# Nanobody mutations against a DUF192 domain-containing protein

The target was a DUF192 domain-containing protein from an unclassified Mycoplasma.

Target sequence (possibly one domain of the protein): MYLIYKNNKLKIYEYKTFFKKLFGLMNKKNISYGIRINNCNSIHTFFMKENIDICITDKTNNIIYLKENLSKNKVILPIKKGKYVYEFPINTISKYNLKLNDKIKVTE

Starting nanobody (numbered sequentially, not by an antibody scheme): QVQLQESGGGLVMTGGSLRLSCAVSGRTSSVNAVAWFRQAPGKEREFVSGMFVIDGFTYSADSVKDRFTISRDKTKNTVYLQMNSLKPEDTAVYYCAAVAREGEGEPMREEFYDYWGQGTQVTVSS

Predicted starting complex, target first:
């Protein structure tokens, strides 16, 4: 799955298991890809190695929450209607022009 | 609209153990995190241990992470702090705290929490 904007393309890996939900981008360095965690509306950064961008969508991929440059030792408490949590490298929200209430542009 | 009541404090010898309880009442289904803080005489209130309700993930201050364990009994709406290997420097008033909102926060800071109990005294003697 890829996030697409103009000539930019970011690989996204889909995580469905509880174990992968727990460890998202934790313990990763030099990240050049994103992840999507299914059936999830909250995230914490207690084990993170580098800052990340966060996008939370409803089930139809409408963007309902955005946070740029989230640092470690923080939480995003459960977002009502949230169904997908996207964890991205920093500056992805700005580079891909992600905005609240837009549908996130992802393709296979 | 969320009320917290601590119990289980008391006097204990160095090396001993104590379990604190925090009864959570009111709009309990909206509570997203619960934590313990403590305040020793003449000191600022400091974070001890916390838990996110949605997945049960726990986080603790480095000074207590090997000795204290936070846990929850969902059926009784009660959060516990098991304190083992107690030291005189653990002497403090212990407070239970909770938050019932969405969104970003710093869960080890007291400003993250909106609801507070009245505290329970723990005294660790030599």
């Amino acid at each position: 799955m890829y996030l697409i904007y103009k000539n930019n393309k970011l690989k996204i890996y889909e995580y469905k298991t509880f174990f992968k939900k727990l460890f998202g981008l934790m313990n990763k360095k030099n990240i050049s890809y994103g992840i999507r965690i299914n059936n999830c509306n909250s995230i914490h950064t207690f084990f993170m190695k580098e800052n990340i961008d966060i996008c939370i969508t409803d089930k139809t991929n409408n963007i309902i929450y955005l946070k740029e440059n989230l640092s470690k030792n923080k939480v995003i408490l459960p977002i009502k209607k949230g169904k997908y949590v996207y964890e991205f490298p920093i500056n992805t929200i700005s580079k891909y022009n992600l905005k609240l209430n837009d549908k996130i542009k992802v393709t296979e | 609209q969320v009320q917290l009541q601590e119990s289980g404090g008391g006097l204990v010898m160095t090396g001993g153990s104590l379990r604190l309880s925090c009864a959570v009442s009111g709009r309990t289904s909206s509570v997203n995190a619960v934590a313990w803080f403590r305040q020793a005489p003449g000191k600022e209130r400091e974070f001890v241990s916390g838990m996110f309700v949605i997945d049960g993930f726990t986080y603790s201050a480095d000074s207590v992470k090997d000795r204290f364990t936070i846990s929850r009994d969902k059926t009784k709406n009660t959060v516990y702090l098991q304190m083992n290997s107690l030291k005189p420097e653990d002497t403090a008033v212990y407070y239970c705290a909770a938050v019932a909102r969405e969104g970003e926060g710093e869960p080890m800071r007291e400003e993250f929490y909106d609801y507070w109990g009245q505290g329970t005294q723990v005294t660790v003697s030599s």

All structures and effects on binding described here were computed with a model rather than measured.

## Trial 1: Gly103Pro

The first parent was the starting nanobody, whose CDR3 residue Gly103 formed a main-chain hydrogen bond with the target's Leu77. Proline here was predicted to impair binding severely, and the model found no reliable placement for the binder. Proline lacks an amide hydrogen and restricts the backbone, and either property could have disrupted the pairing.

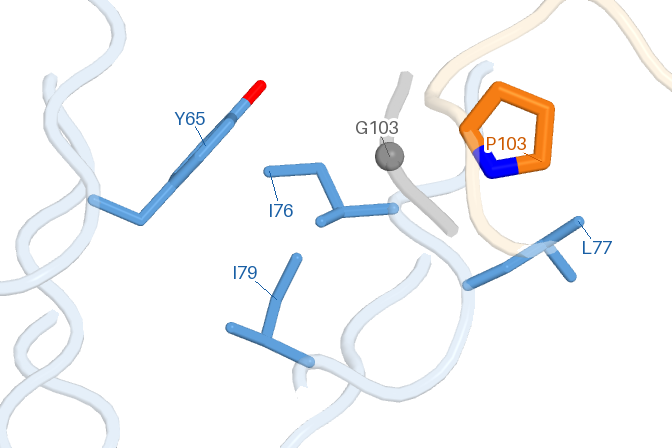
Gly103Pro is shown with the old residue in gray, the new one in orange and the target's Tyr65, Ile76, Leu77 and Ile79 in blue. Throughout, dashed lines are the polar contacts of just the one model drawn; the description keeps to bonds found in a majority of the models.

## Trial 2: Glu102Asp

Glu102, also in CDR3, lay against the target's Ile79 and Lys80 and hydrogen-bonded to the Lys80 backbone. With aspartate, predicted affinity fell. Asp102 only grazed the target's Leu77 and Pro78, and the binder's Asn32 lost contact with Leu77. The charge was unchanged, so the shorter side chain probably just lacked the reach.

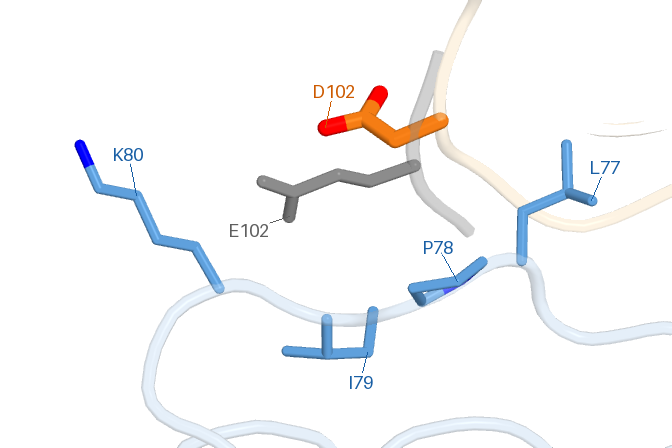
Glu102Asp is shown beside the target's Leu77, Pro78, Ile79 and Lys80.

## Trial 3: Gly105Val

The backbone of CDR3's Gly105 was hydrogen-bonded to that of the target's Val75. The valine variant was expected to be a much weaker binder and gave no dependable structure of the complex. Where two backbones approach so closely, a branched side chain may be hard to accommodate.

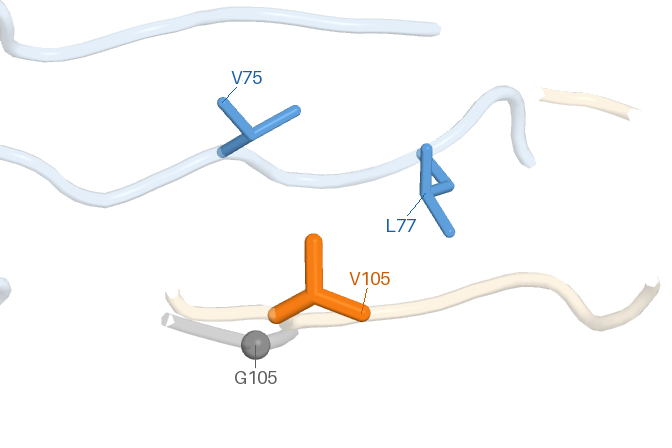
Gly105Val appears with the target's Val75 and Leu77.

## Trial 4: Gly103Leu

Leucine replaced the glycine that paired with the backbone of the target's Leu77. Predicted affinity fell sharply, and the binding mode was left uncertain. Unlike proline, leucine retains its amide hydrogen, so a missing donor could not explain both results. Added bulk or lost backbone freedom seemed more likely.

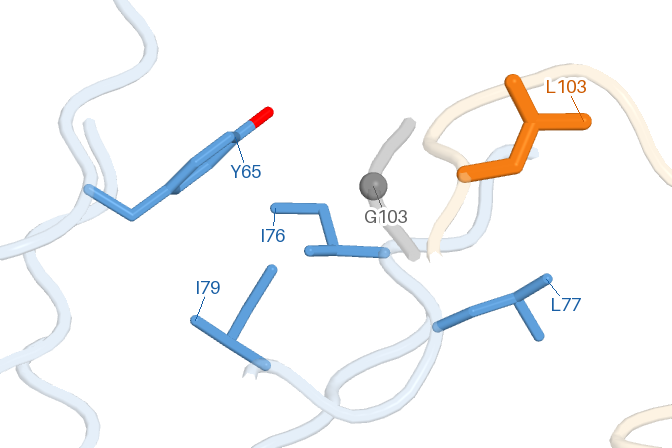
Gly103Leu is drawn among the target's Tyr65, Ile76, Leu77 and Ile79.

## Trial 5: Gly103Ser

The same glycine, the main-chain partner of the target's Leu77, became a small, polar serine. This mutation was expected to hurt greatly, and again no trustworthy complex emerged. Since even a small side chain was poorly tolerated, the loop may have needed backbone angles that only glycine adopts easily.

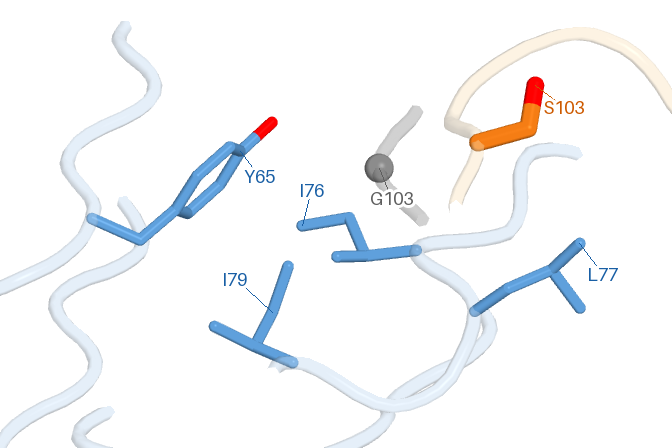
Gly103Ser is shown near the target's Tyr65, Ile76, Leu77 and Ile79.

## Trial 6: Gly105Arg

Long, positively charged arginine took the place of Gly105, which bonded to the backbone of the target's Val75. The modelled interaction got far weaker, with no convincing arrangement of the two proteins. Nearby target lysines might have repelled arginine, but neutral valine had also fared badly, pointing to the loss of glycine itself.

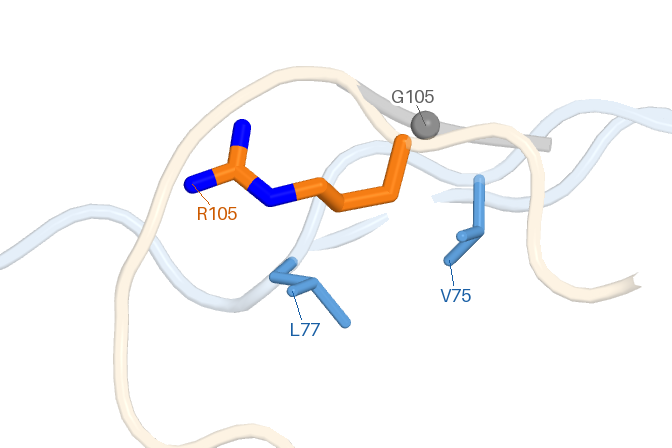
Gly105Arg is drawn with the target's Val75 and Leu77.

## Trial 7: Glu104Phe

Between the two glycines, Glu104 touched the target's Lys67 and Leu70 and formed salt bridges with Lys67 and Lys74. With phenylalanine, predicted affinity rose, and this variant became the parent.

Phe104 rested against Lys67, Leu70 and Lys74 and made a backbone hydrogen bond to the target's Tyr65. A lysine carries its charge at the end of a hydrocarbon stem, so lysines beside a leucine can offer a sizeable nonpolar surface. Covering that surface was probably worth more than the salt bridges, which often contribute little when exposed to water.

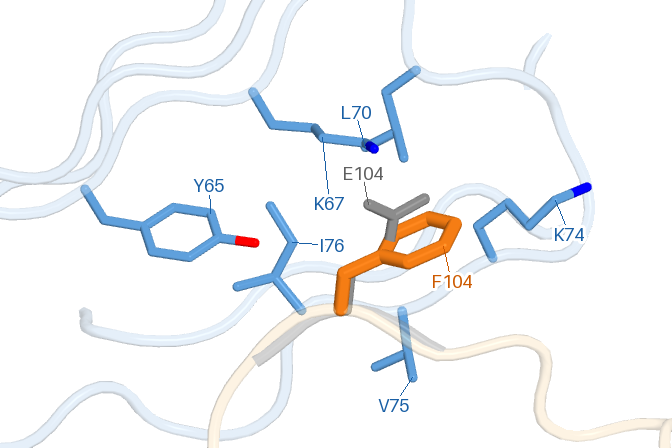
Glu104Phe is shown among the target's Tyr65, Lys67, Leu70, Lys74, Val75 and Ile76.

## Trial 8: Phe112Trp

Later in CDR3, Phe112 sat on the target's Val75 and Leu77. Enlarging it to tryptophan was predicted to impair binding relative to the Phe104 parent. Trp112 reached the same residues, but the binder's Asn32 lost the target's Pro78, and its Val99 lost Leu77. The larger ring may have nudged these neighbours away from the surface.

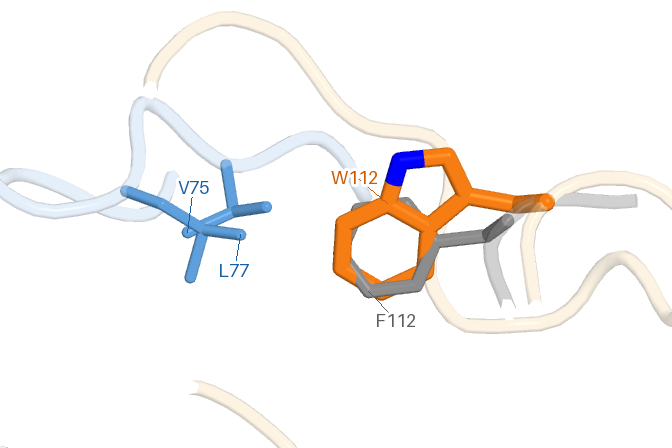
Phe112Trp appears beside the target's Val75 and Leu77.

## Trial 9: Phe112Met

Methionine was next substituted for the phenylalanine on the target's Val75 and Leu77. The modelled interaction got stronger, and the new parent carried both Phe104 and Met112.

Met112 preserved the contacts with Val75 and Leu77. Elsewhere, the binder's Arg101 gained contact with Leu77 while Asn32 gave it up, and Phe104 reached the target's Ile76. A slimmer, flexible hydrophobic side chain plausibly let the loop settle more snugly.

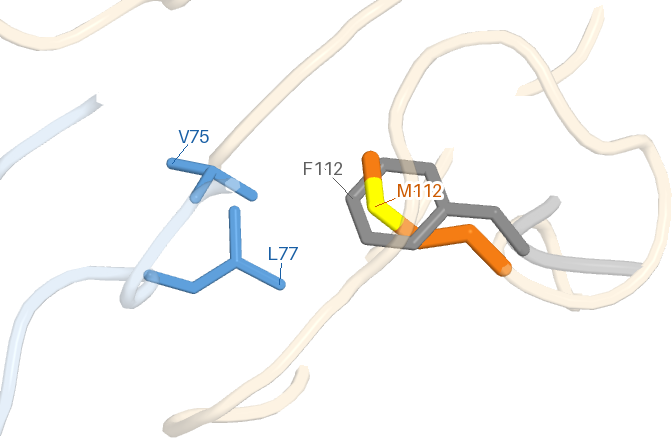
Phe112Met is shown against the target's Val75 and Leu77.

## Trial 10: Gly103Val

In this parent, Gly103 still paired with the backbone of the target's Leu77. Changing it to valine made predicted affinity fall steeply.

Val103 kept the hydrogen bond and added side-chain contact with Leu77, which the binder's Asn32 also regained. However, Arg101 lost Leu77, and Phe104 lost both its bond to the target's Tyr65 and its contact with Ile76. Making room for valine apparently disturbed the surrounding loop.

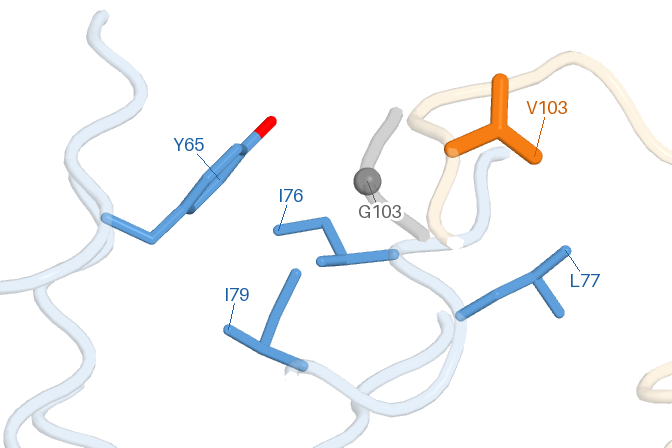
Gly103Val is drawn with the target's Tyr65, Ile76, Leu77 and Ile79.

## Trial 11: Met112Glu

Met112, which covered the target's Val75 and Leu77, was exchanged for glutamate. The variant was expected to be a far weaker binder, and it could not be positioned reliably. Glutamate is close to methionine in size, so the likely cost was placing a charge on a hydrophobic patch that could not replace its bonds to water.

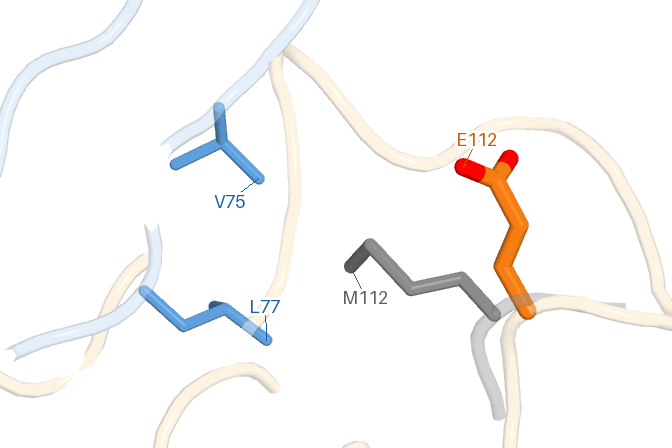
Met112Glu is laid onto the earlier design's pose, next to the target's Val75 and Leu77.

## Trial 12: Phe104Asn

Phe104 contacted the target's Lys67, Leu70, Lys74 and Ile76, and its backbone bonded to Tyr65. Replacing it with asparagine was expected to hurt. Only the bond to Tyr65 survived, which suggested that the ring's packing had contributed in its own right and that a short, polar side chain could not supply it.

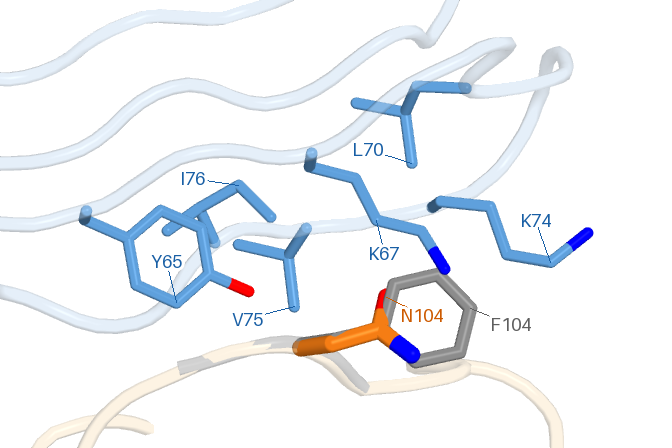
Phe104Asn appears among the target's Tyr65, Lys67, Leu70, Lys74, Val75 and Ile76.

## Trial 13: Phe104Asp

Aspartate put a negative charge where the ring had met the target's Lys67, Leu70, Lys74 and Ile76. The modelled interaction got weaker. Asp104 kept the backbone bond to the target's Tyr65, added another hydrogen bond to it and formed a salt bridge with Lys67, but the packing disappeared. As with the original glutamate, polar interactions seemed to be worth less here than nonpolar coverage.

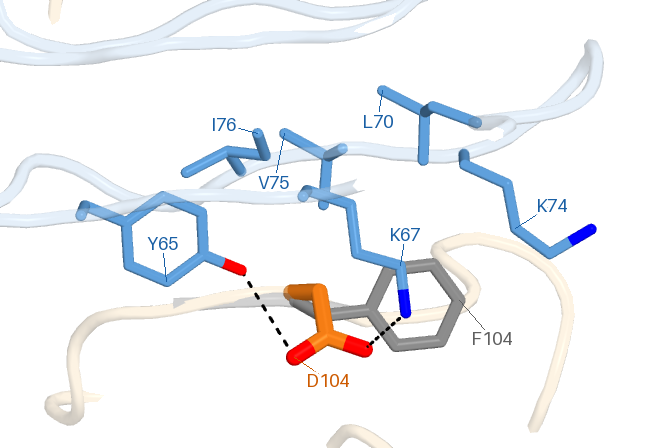
Phe104Asp is shown with the target's Tyr65, Lys67, Leu70, Lys74, Val75 and Ile76.

## Trial 14: Gly105Glu

Gly105, the backbone partner of the target's Val75, was changed to glutamate. This was predicted to impair binding heavily. Glu105 retained the hydrogen bond and touched the target's Leu77, while the binder's Arg101 lost Leu77 and Phe104 lost the target's Ile76. With both charges now disfavored at this position, crowding or backbone strain was the more plausible explanation.

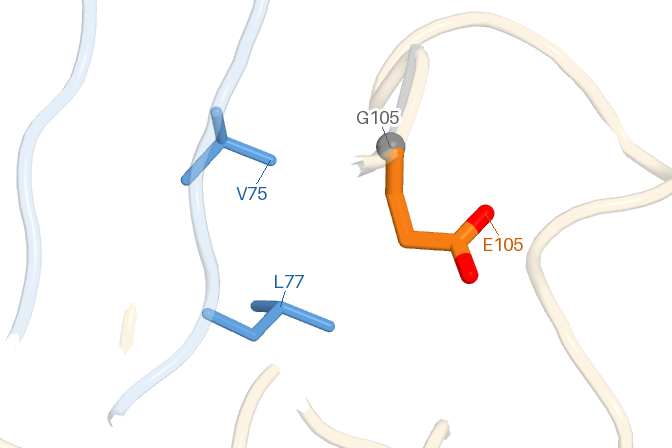
Gly105Glu is drawn beside the target's Val75 and Leu77.

## Trial 15: Gly103Ser

Serine again replaced the glycine opposite the target's Leu77, this time in the parent containing Phe104 and Met112. Predicted affinity fell by a wide margin.

Ser103 maintained the main-chain bond, but the binder's Ile54 lost the target's Pro78, Phe104 lost its bond to Tyr65, and Met112 lost Leu77. Such scattered losses from so small an addition suggested that glycine helped determine how the whole binder sat.

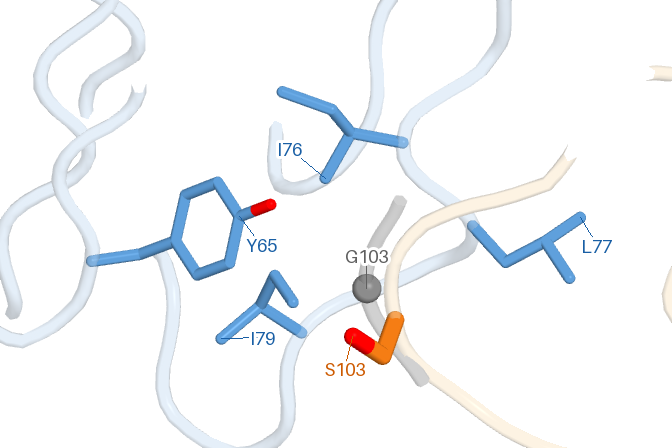
Gly103Ser appears with the target's Tyr65, Ile76, Leu77 and Ile79.

## Trial 16: Gly105Ile

Branched, hydrophobic isoleucine was introduced where Gly105 bonded to the target's Val75. The mutation was expected to hurt badly.

Ile105 kept that bond and leaned on Val75 and Leu77, and the binder's Asn32 regained Leu77. Meanwhile, Arg101 lost Leu77, Met112 lost Val75, and Phe104 no longer bonded to the target's Tyr65. The new side chain appeared to compete for surface that the loop already used.

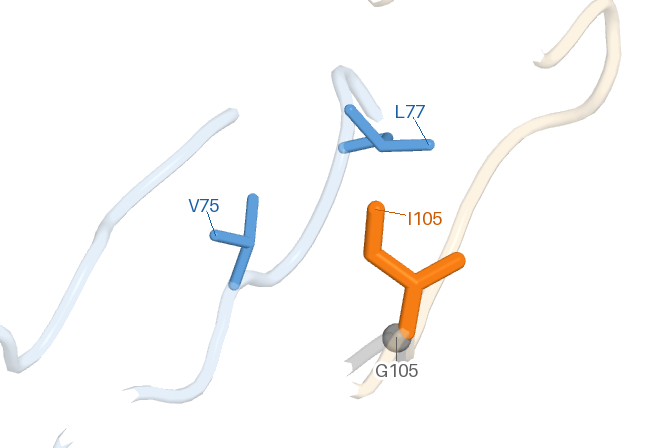
Gly105Ile is shown next to the target's Val75 and Leu77.

## Trial 17: Phe57Arg

In CDR2, Phe57 nestled against the target's His44, Phe46 and Phe47. The arginine variant was expected to be a weaker binder than the parent. Arg57 touched only His44, and the binder's Ile54 lost the target's Pro78. A flexible, charged side chain was probably a poor substitute for a ring in this aromatic cluster.

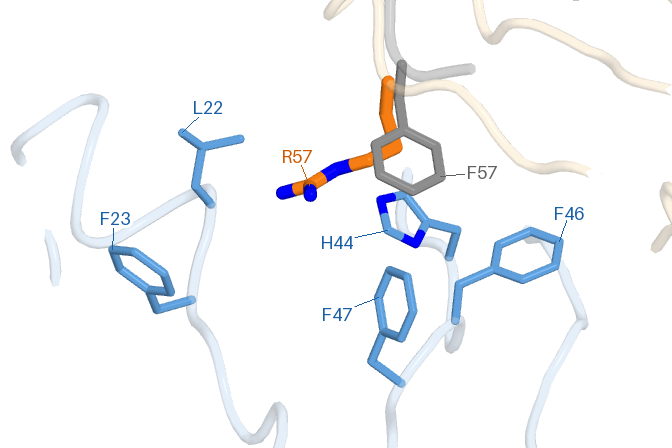
Phe57Arg is drawn with the target's Leu22, Phe23, His44, Phe46 and Phe47.

## The final design

The best design came from trial 9 and carried Glu104Phe and Phe112Met. It was expected to be a much stronger binder than the starting nanobody, and its interface was modelled with confidence.

Final sequence: QVQLQESGGGLVMTGGSLRLSCAVSGRTSSVNAVAWFRQAPGKEREFVSGMFVIDGFTYSADSVKDRFTISRDKTKNTVYLQMNSLKPEDTAVYYCAAVAREGFGEPMREEMYDYWGQGTQVTVSS

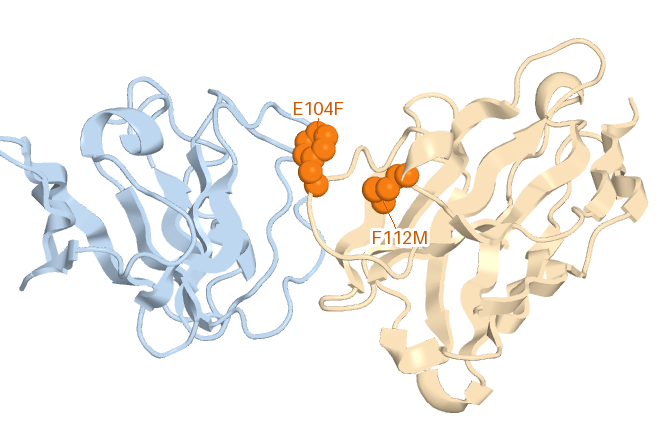
The whole final complex is shown with the target in pale blue, the binder in pale orange and the side chains that differ from the start as orange spheres.

## What this target wants from a binder

Above all, the predictions favored keeping the binder's Gly103 and Gly105, whose backbones paired with the target's Leu77 and Val75. Every replacement tried, whether polar or hydrophobic, sharply lowered predicted affinity, even when the hydrogen bond survived.

At binder position 104, they favored phenylalanine across the target's Leu70, Ile76 and the stems of Lys67 and Lys74. Glutamate, aspartate and asparagine all did less well, despite the acids' salt bridges. At position 112, the preference was for a flexible hydrophobic side chain on Val75 and Leu77: methionine outdid phenylalanine, whereas bulky tryptophan and especially charged glutamate were disfavored.

Binder position 102 did better with glutamate, which reached the backbone of the target's Lys80, than with aspartate. Position 57 did better with phenylalanine than with arginine against the target's His44, Phe46 and Phe47. The binder's Phe52, Tyr59, Pro107 and Met108 also surrounded Phe46, although their contributions went untested.

Overall, the predictions favored leaving the glycines intact, fitting nonpolar side chains to the available space, and avoiding trades of hydrophobic packing for charge.